The target is TusD, a sulfurtransferase complex subunit from Alteromonas.

Target sequence: MKTVSCLITSSPEHALRMQEALFTLRTFLSAGHAINNVFFYQAGCANANGYLHVPSDEFNANTAWREFSLEFNIPLLVCVSSAEKRGVIDTALSHEYEANGYNLHQPFEQVGIGEFFTRLHDADKLVQF

Starting minibinder sequence: MSKIRVKALKKAFATYPGQTEEIKKHLKRIFGKEIEEFDDDELTRAFDIFLRFRERKQAEELQ

Predicted structure:
Amino acid sequence: MKTVSCLITSSPEHALRMQEALFTLRTFLSAGHAINNVFFYQAGCANANGYLHVPSDEFNANTAWREFSLEFNIPLLVCVSSAEKRGVIDTALSHEYEANGYNLHQPFEQVGIGEFFTRLHDADKLVQF
Amino acid sequence: MSKIRVKALKKAFATYPGQTEEIKKHLKRIFGKEIEEFDDDELTRAFDIFLRFRERKQAEELQ
């Protein structure tokens, strides 16, 4: 068994890339490996936007990541500084900025990059999409 | 704290084997010191530089 940290830097607009990521992670899990987090960084933070909408018969990256996390109990961690710059905010940041709402919901959690480094230190391998 | 982050960054470098020494030389040239001496902000900047380096090499391999 290997433990894997997953880094997502691609925008959800790259639907095939996100589908490849989810397929790869499911393949690791079925091979008996562990995934200690999926970390959304830079453009990847847009995957955490709860307002992400697509037609009902198309791939929705936000929904797919949420379902994946809930199915396997894998943390979805979002870089707070990357997310802020891209308008992805939770209730705490929405209050701090006096915004008209928030768009980051569980199971996505905003964290500092230090949390990712800690999880990567504890992992055997890093994969990036 | 920084020791854990340094080890994590080195592990990220290993995901692109054969290039570890090149990226270390590149970071040393930019920051003027070894990554063991980087503070947390420098380690974050180094990670961002590594991601750009990795992205460029992947693009070259697809060409």

All the structures and binding effects described here are computed predictions, and none has been measured.

## Trial 1: K11N

The binder's K11, in helix 1, hydrogen-bonds to the backbone of target L120, H121 and A123, and rests against L120. Is K11N expected to increase affinity?

Prediction: No; a decrease is expected. The binder no longer has a well-defined position on the target, probably because asparagine is too short to reach those backbone groups. K11 stays.

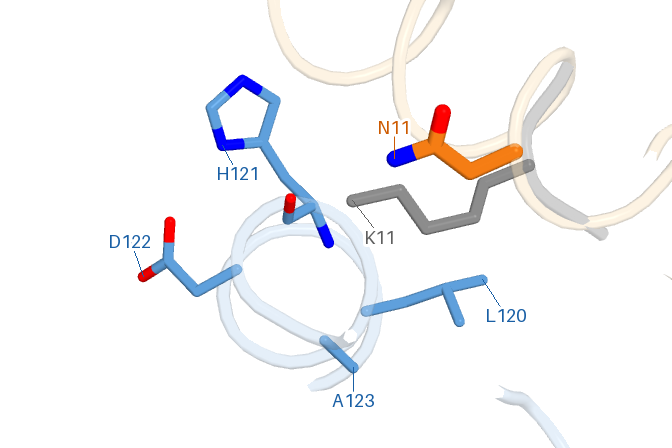
K11N near target L120, H121, D122 and A123, with the old side chain gray, the new one orange and target residues blue. Only one of the repeated predictions is pictured each time, with dashes for its possible hydrogen bonds; some don't hold up in repeat predictions, and the text doesn't count them.

## Trial 2: L51M

In helix 3, the binder's L51 sits against target L7 and Y41. Does L51M damage the interface?

Prediction: Yes, binding likely suffers badly. No reliable bound arrangement emerges. Methionine is also hydrophobic, but its longer, flexible chain may fit less well than branched leucine. L51 is retained.

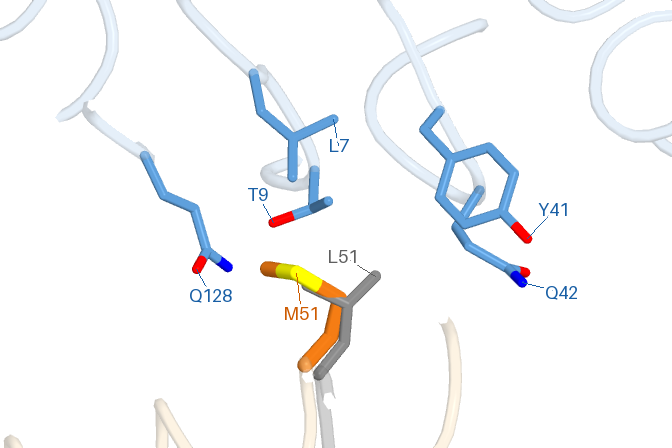
L51M with target L7, T9, Y41, Q42 and Q128.

## Trial 3: R5Y and A12V

In the binder's first helix, R5 lies against target F117, while A12 only grazes target L120 and L126. Should the combination of R5Y and A12V be avoided?

Prediction: No, it boosts modelled binding. Y5 covers target G114 and F117, and V12 meets target L126, although the binder's A8 loses contact with target H121. Both new side chains plausibly suit this hydrophobic surface, but their contributions cannot be separated here. Both mutations carry forward.

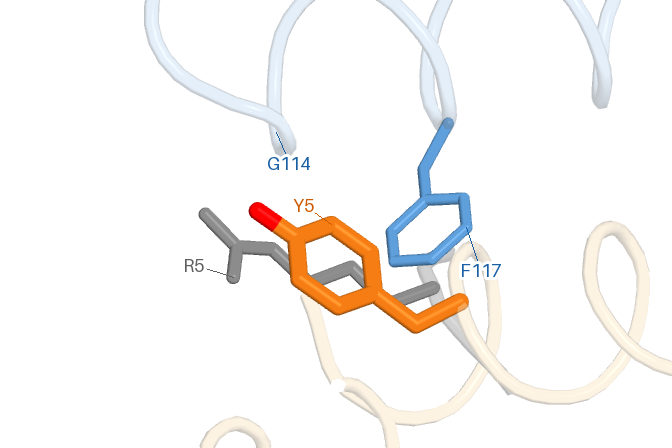
R5Y beside target G114 and F117.

## Trial 4: F47L

The binder's F47, in helix 3, contacts target L7, Y41, I113, F116 and F117. What's the binding outcome of F47L?

Prediction: An improvement is expected. Leucine keeps all those partners except L7, and the binder's V12 now also reaches target F116. A smaller hydrophobic side chain may let the helices settle more snugly. F47L joins the best design so far.

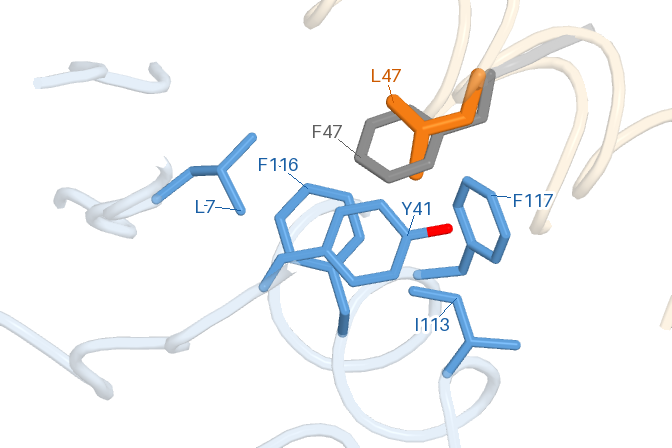
F47L among target L7, Y41, I113, F116 and F117.

## Trial 5: K10R

K10, in the binder's first helix, makes no lasting contact with the target. Is K10R expected to raise affinity?

Prediction: No; essentially no change is expected. Arginine keeps the positive charge and likewise finds no steady partner. K10 stays.

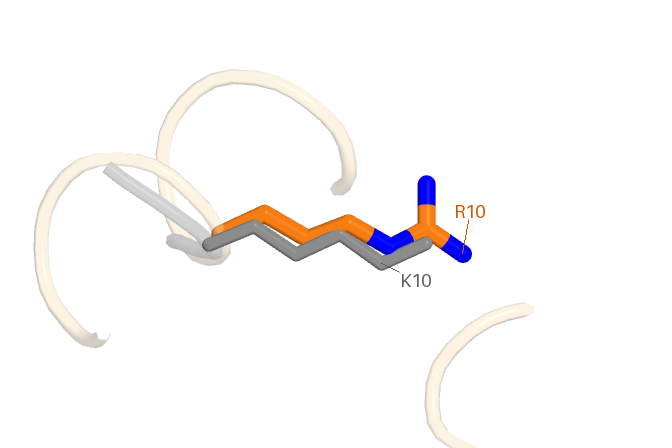
K10R, with no target residue near enough to show.

## Trial 6: K11R and D48E

The binder's K11 bonds to the target backbone at L120, H121 and A123. Its D48, in helix 3, hydrogen-bonds to target Y41 and Q42 and leans on Y41. Do K11R and D48E together harm the interface?

Prediction: Yes, binding likely suffers severely. The complex can no longer be modelled with confidence. Both mutations preserve charge but lengthen the side chain, which may misalign hydrogen bonds. Either could be responsible, and neither is kept.

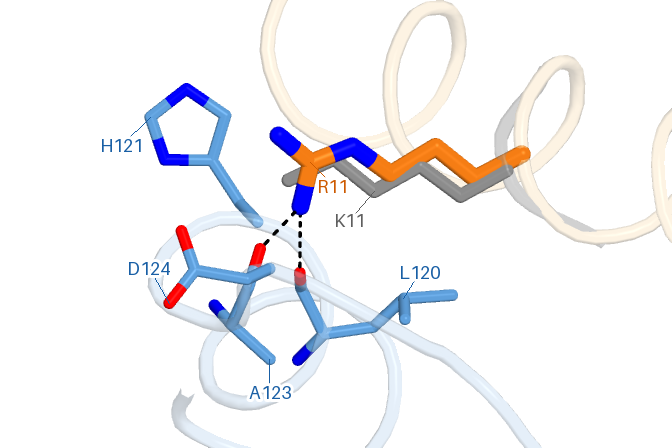
K11R near target L120, H121, A123 and D124.

## Trial 7: V12W

The binder's V12 nestles against target F116 and L126. Should V12W be avoided?

Prediction: Yes, computed binding drops sharply. Tryptophan reaches target L7, F116, L120 and L126, and the binder's L9 picks up target F117. However, the binder's K11 stops packing against target L120, its T15 leaves target L126, and its R54 loses a hydrogen bond to target Q128. The bulky ring seems to win its contacts by displacing others. V12 stays.

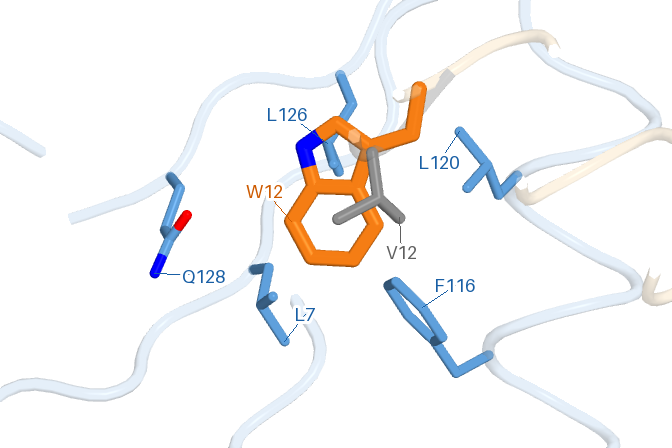
V12W among target L7, F116, L120, L126 and Q128.

## Trial 8: K7R

The binder's K7, in helix 1, lies against target H121. What does K7R do to binding?

Prediction: No meaningful shift is expected. Arginine touches the same histidine, suggesting that either long side chain serves. K7 is retained.

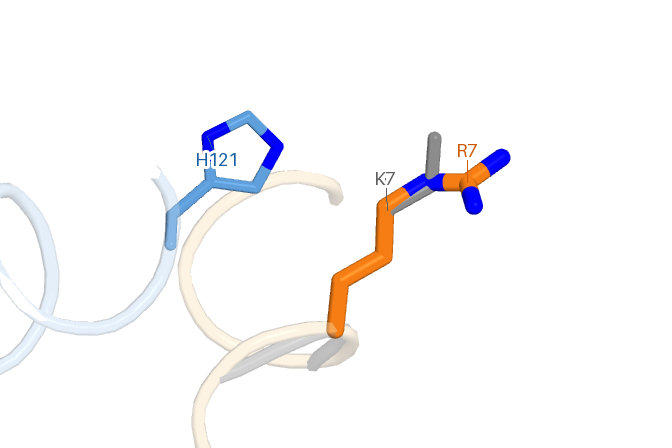
K7R beside target H121.

## Trial 9: L43Y

L43, in the binder's third helix, only brushes target F117. Is L43Y expected to strengthen binding?

Prediction: No; a large decrease is expected. The binder's placement becomes uncertain. Leucine's marginal target contact doesn't explain this, though tyrosine might disturb the binder's own packing. The mutation is dropped.

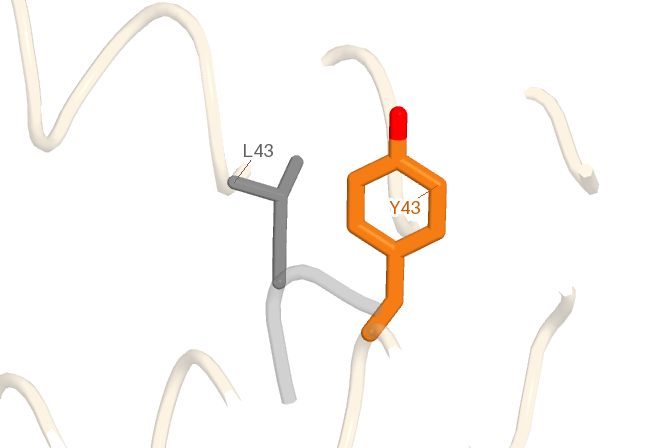
L43Y, with no target residue close enough to draw.

## Trial 10: A8L and L47G

The binder's A8, in helix 1, fits against target F117, L120 and H121, while its L47 touches target Y41, I113, F116 and F117. Does combining A8L with L47G damage the interface?

Prediction: Yes, binding likely suffers greatly. No dependable binding geometry is found. Leucine may crowd position 8, while glycine removes a hydrophobic side chain and could weaken helix 3. Neither effect is isolated, and both mutations are discarded.

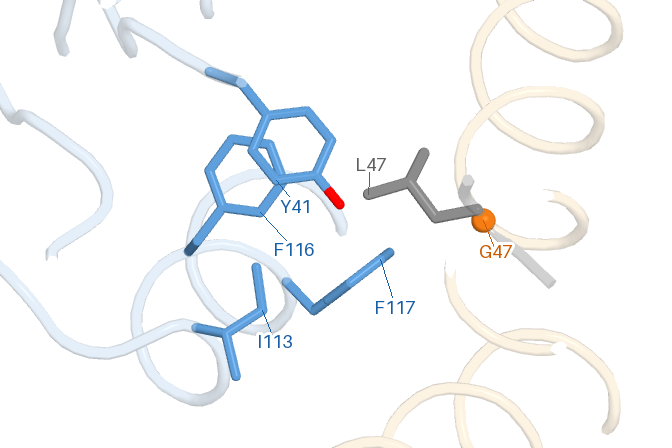
L47G with target Y41, I113, F116 and F117.

## Trial 11: I4P

Near the start of helix 1, the binder's I4 touches target H121. Should I4P be avoided?

Prediction: Not necessarily; it's modelled as neutral. Proline keeps that contact, and the binder's Y5 gains a hydrogen bond to the backbone of target G114. Helices often tolerate proline in their first turn, which may apply here. I4 stays.

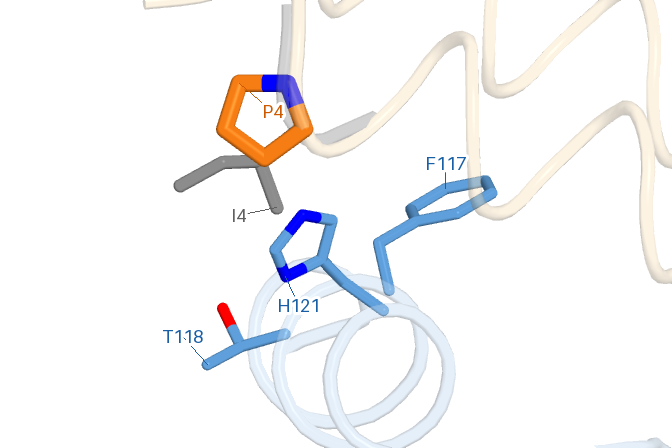
I4P near target F117, T118 and H121.

## Trial 12: Y5H

The binder's Y5 lies across target G114 and F117. What's the binding outcome of Y5H?

Prediction: A reduction is expected. Histidine keeps both contacts and adds a hydrogen bond to target T118, but the binder's L47 loses touch with target F116. Tyrosine's larger ring may matter more than the extra bond. Y5 remains.

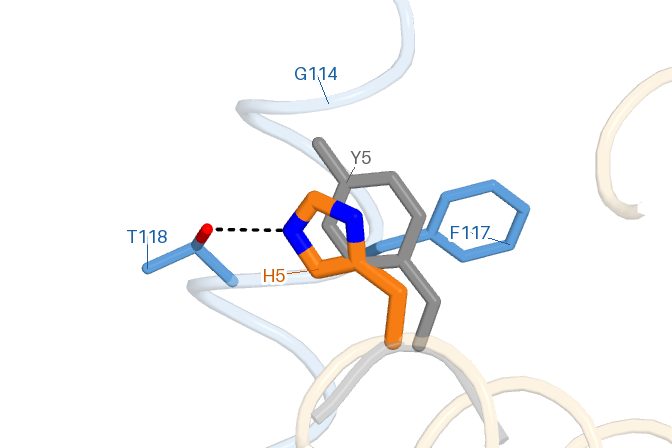
Y5H beside target G114, F117 and T118.

## Trial 13: M1G

M1, in the loop that begins the binder, just skims target T118. Is M1G expected to increase affinity?

Prediction: Yes, an increase is expected. Glycine has no persistent target partner, so the contacts don't explain the gain. M1G carries forward.

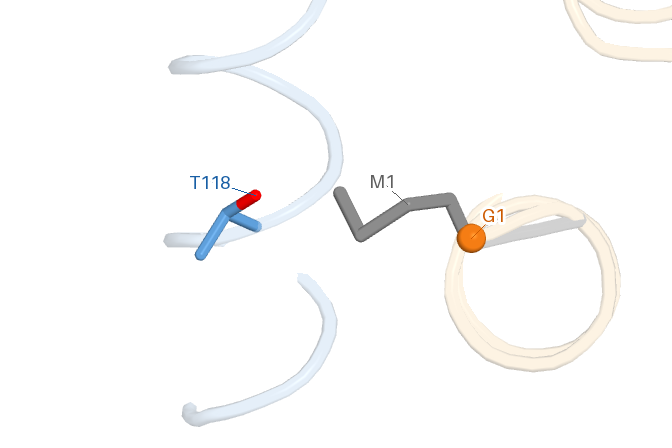
M1G near target T118.

## Trial 14: T20E

The binder's T20, in helix 2, has no stable contact with the target. Does T20E hurt the interface?

Prediction: No, binding likely holds about level. Glutamate doesn't engage the target either, so its charge probably matters little here. T20 is retained.

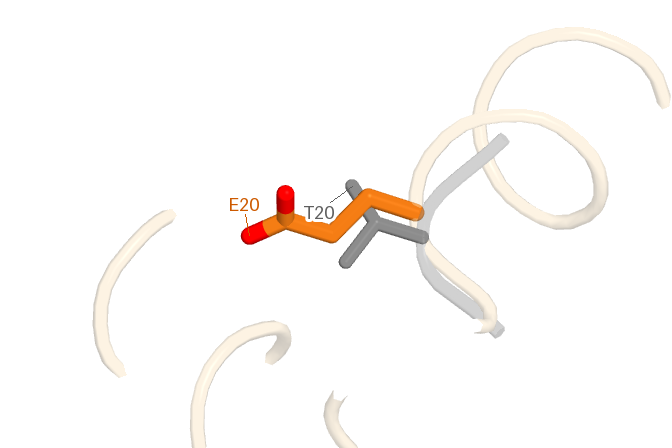
T20E, with no target residue near enough to show.

## Trial 15: R54K

In helix 3, the binder's R54 hydrogen-bonds to target Q128. Should R54K be avoided?

Prediction: No, it boosts computed binding. Lysine keeps both the charge and the bond to Q128. Its smaller tip may fit more easily, though the contacts show no clear cause. R54K joins the best design so far.

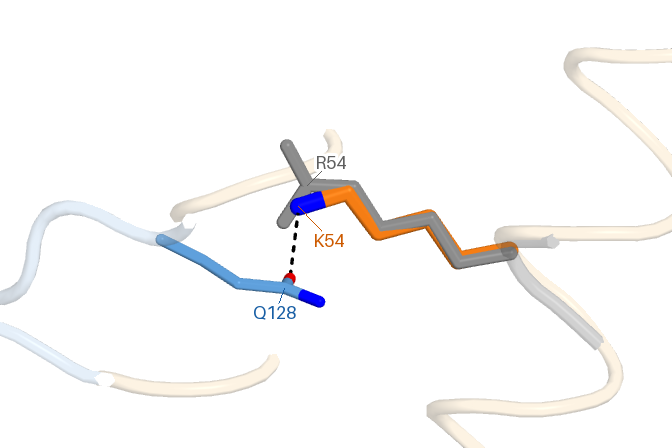
R54K beside target Q128.

## Trial 16: I4V

The binder's I4 rests against target H121. How does I4V affect binding?

Prediction: No meaningful shift is expected. Valine preserves the contact, as proline does, suggesting that isoleucine's exact shape is unimportant. I4 stays.

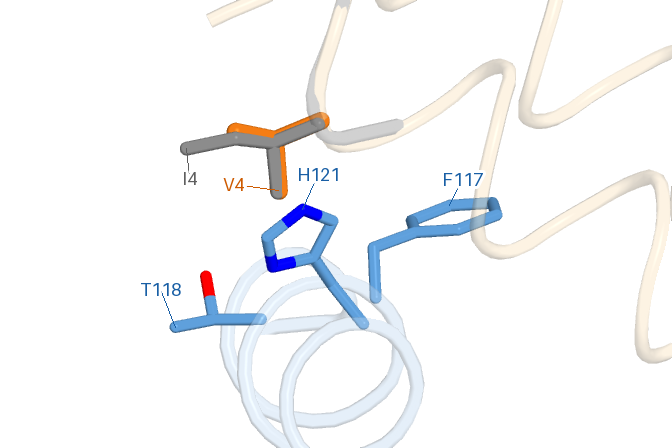
I4V near target F117, T118 and H121.

## Trial 17: Q58E

Q58, late in the binder's third helix, has no regular partner on the target. Is Q58E expected to improve affinity?

Prediction: No; little or no change is expected. Glutamate also forms no lasting contact, which probably explains the result. The mutation is not kept.

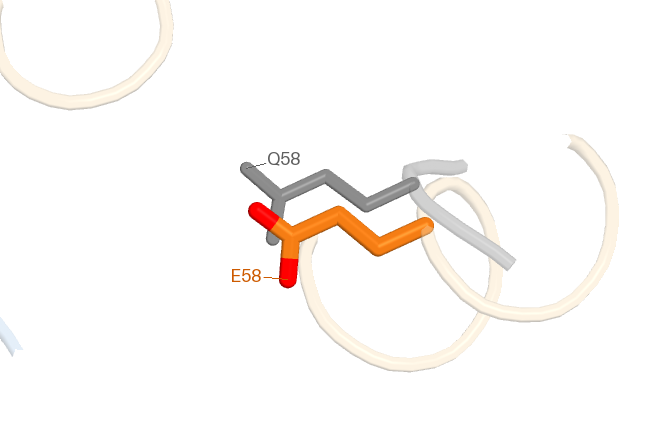
Q58E, with no target residue close enough to draw.

## What this target wants

The best design overall carries M1G, R5Y, A12V, F47L and R54K. It is predicted to bind far better than the starting design, with a confidently modelled interface.

Final sequence: GSKIYVKALKKVFATYPGQTEEIKKHLKRIFGKEIEEFDDDELTRALDIFLRFKERKQAEELQ

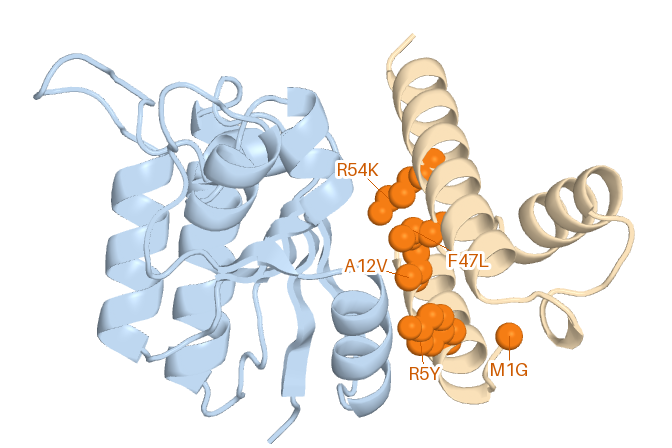
The final complex, with the target pale blue, the binder pale orange and side chains that differ from the start as orange spheres.

The predictions favor closely fitted hydrophobic side chains on helices 1 and 3, facing target Y41, F116, F117, L120 and L126. On the binder, that means tyrosine over histidine at position 5, valine over tryptophan at 12, leucine over phenylalanine at 47 and leucine over methionine at 51. The binder's A8, T15 and T44 complete this surface, though none is tested alone.

Around that patch, the favored design uses K11 to hydrogen-bond to the target backbone at L120, H121 and A123, D48 to reach target Y41 and Q42, and K54 to reach target Q128. Glycine is preferred to methionine at binder position 1 for unclear reasons, while positions 4, 7, 10, 20 and 58 tolerate the mutations tried.

The predictions argue against asparagine at binder position 11, bulky rings at 12 or 43, and the pairs K11R with D48E and A8L with L47G. At this site, they appear to reward a good fit more than additional contacts.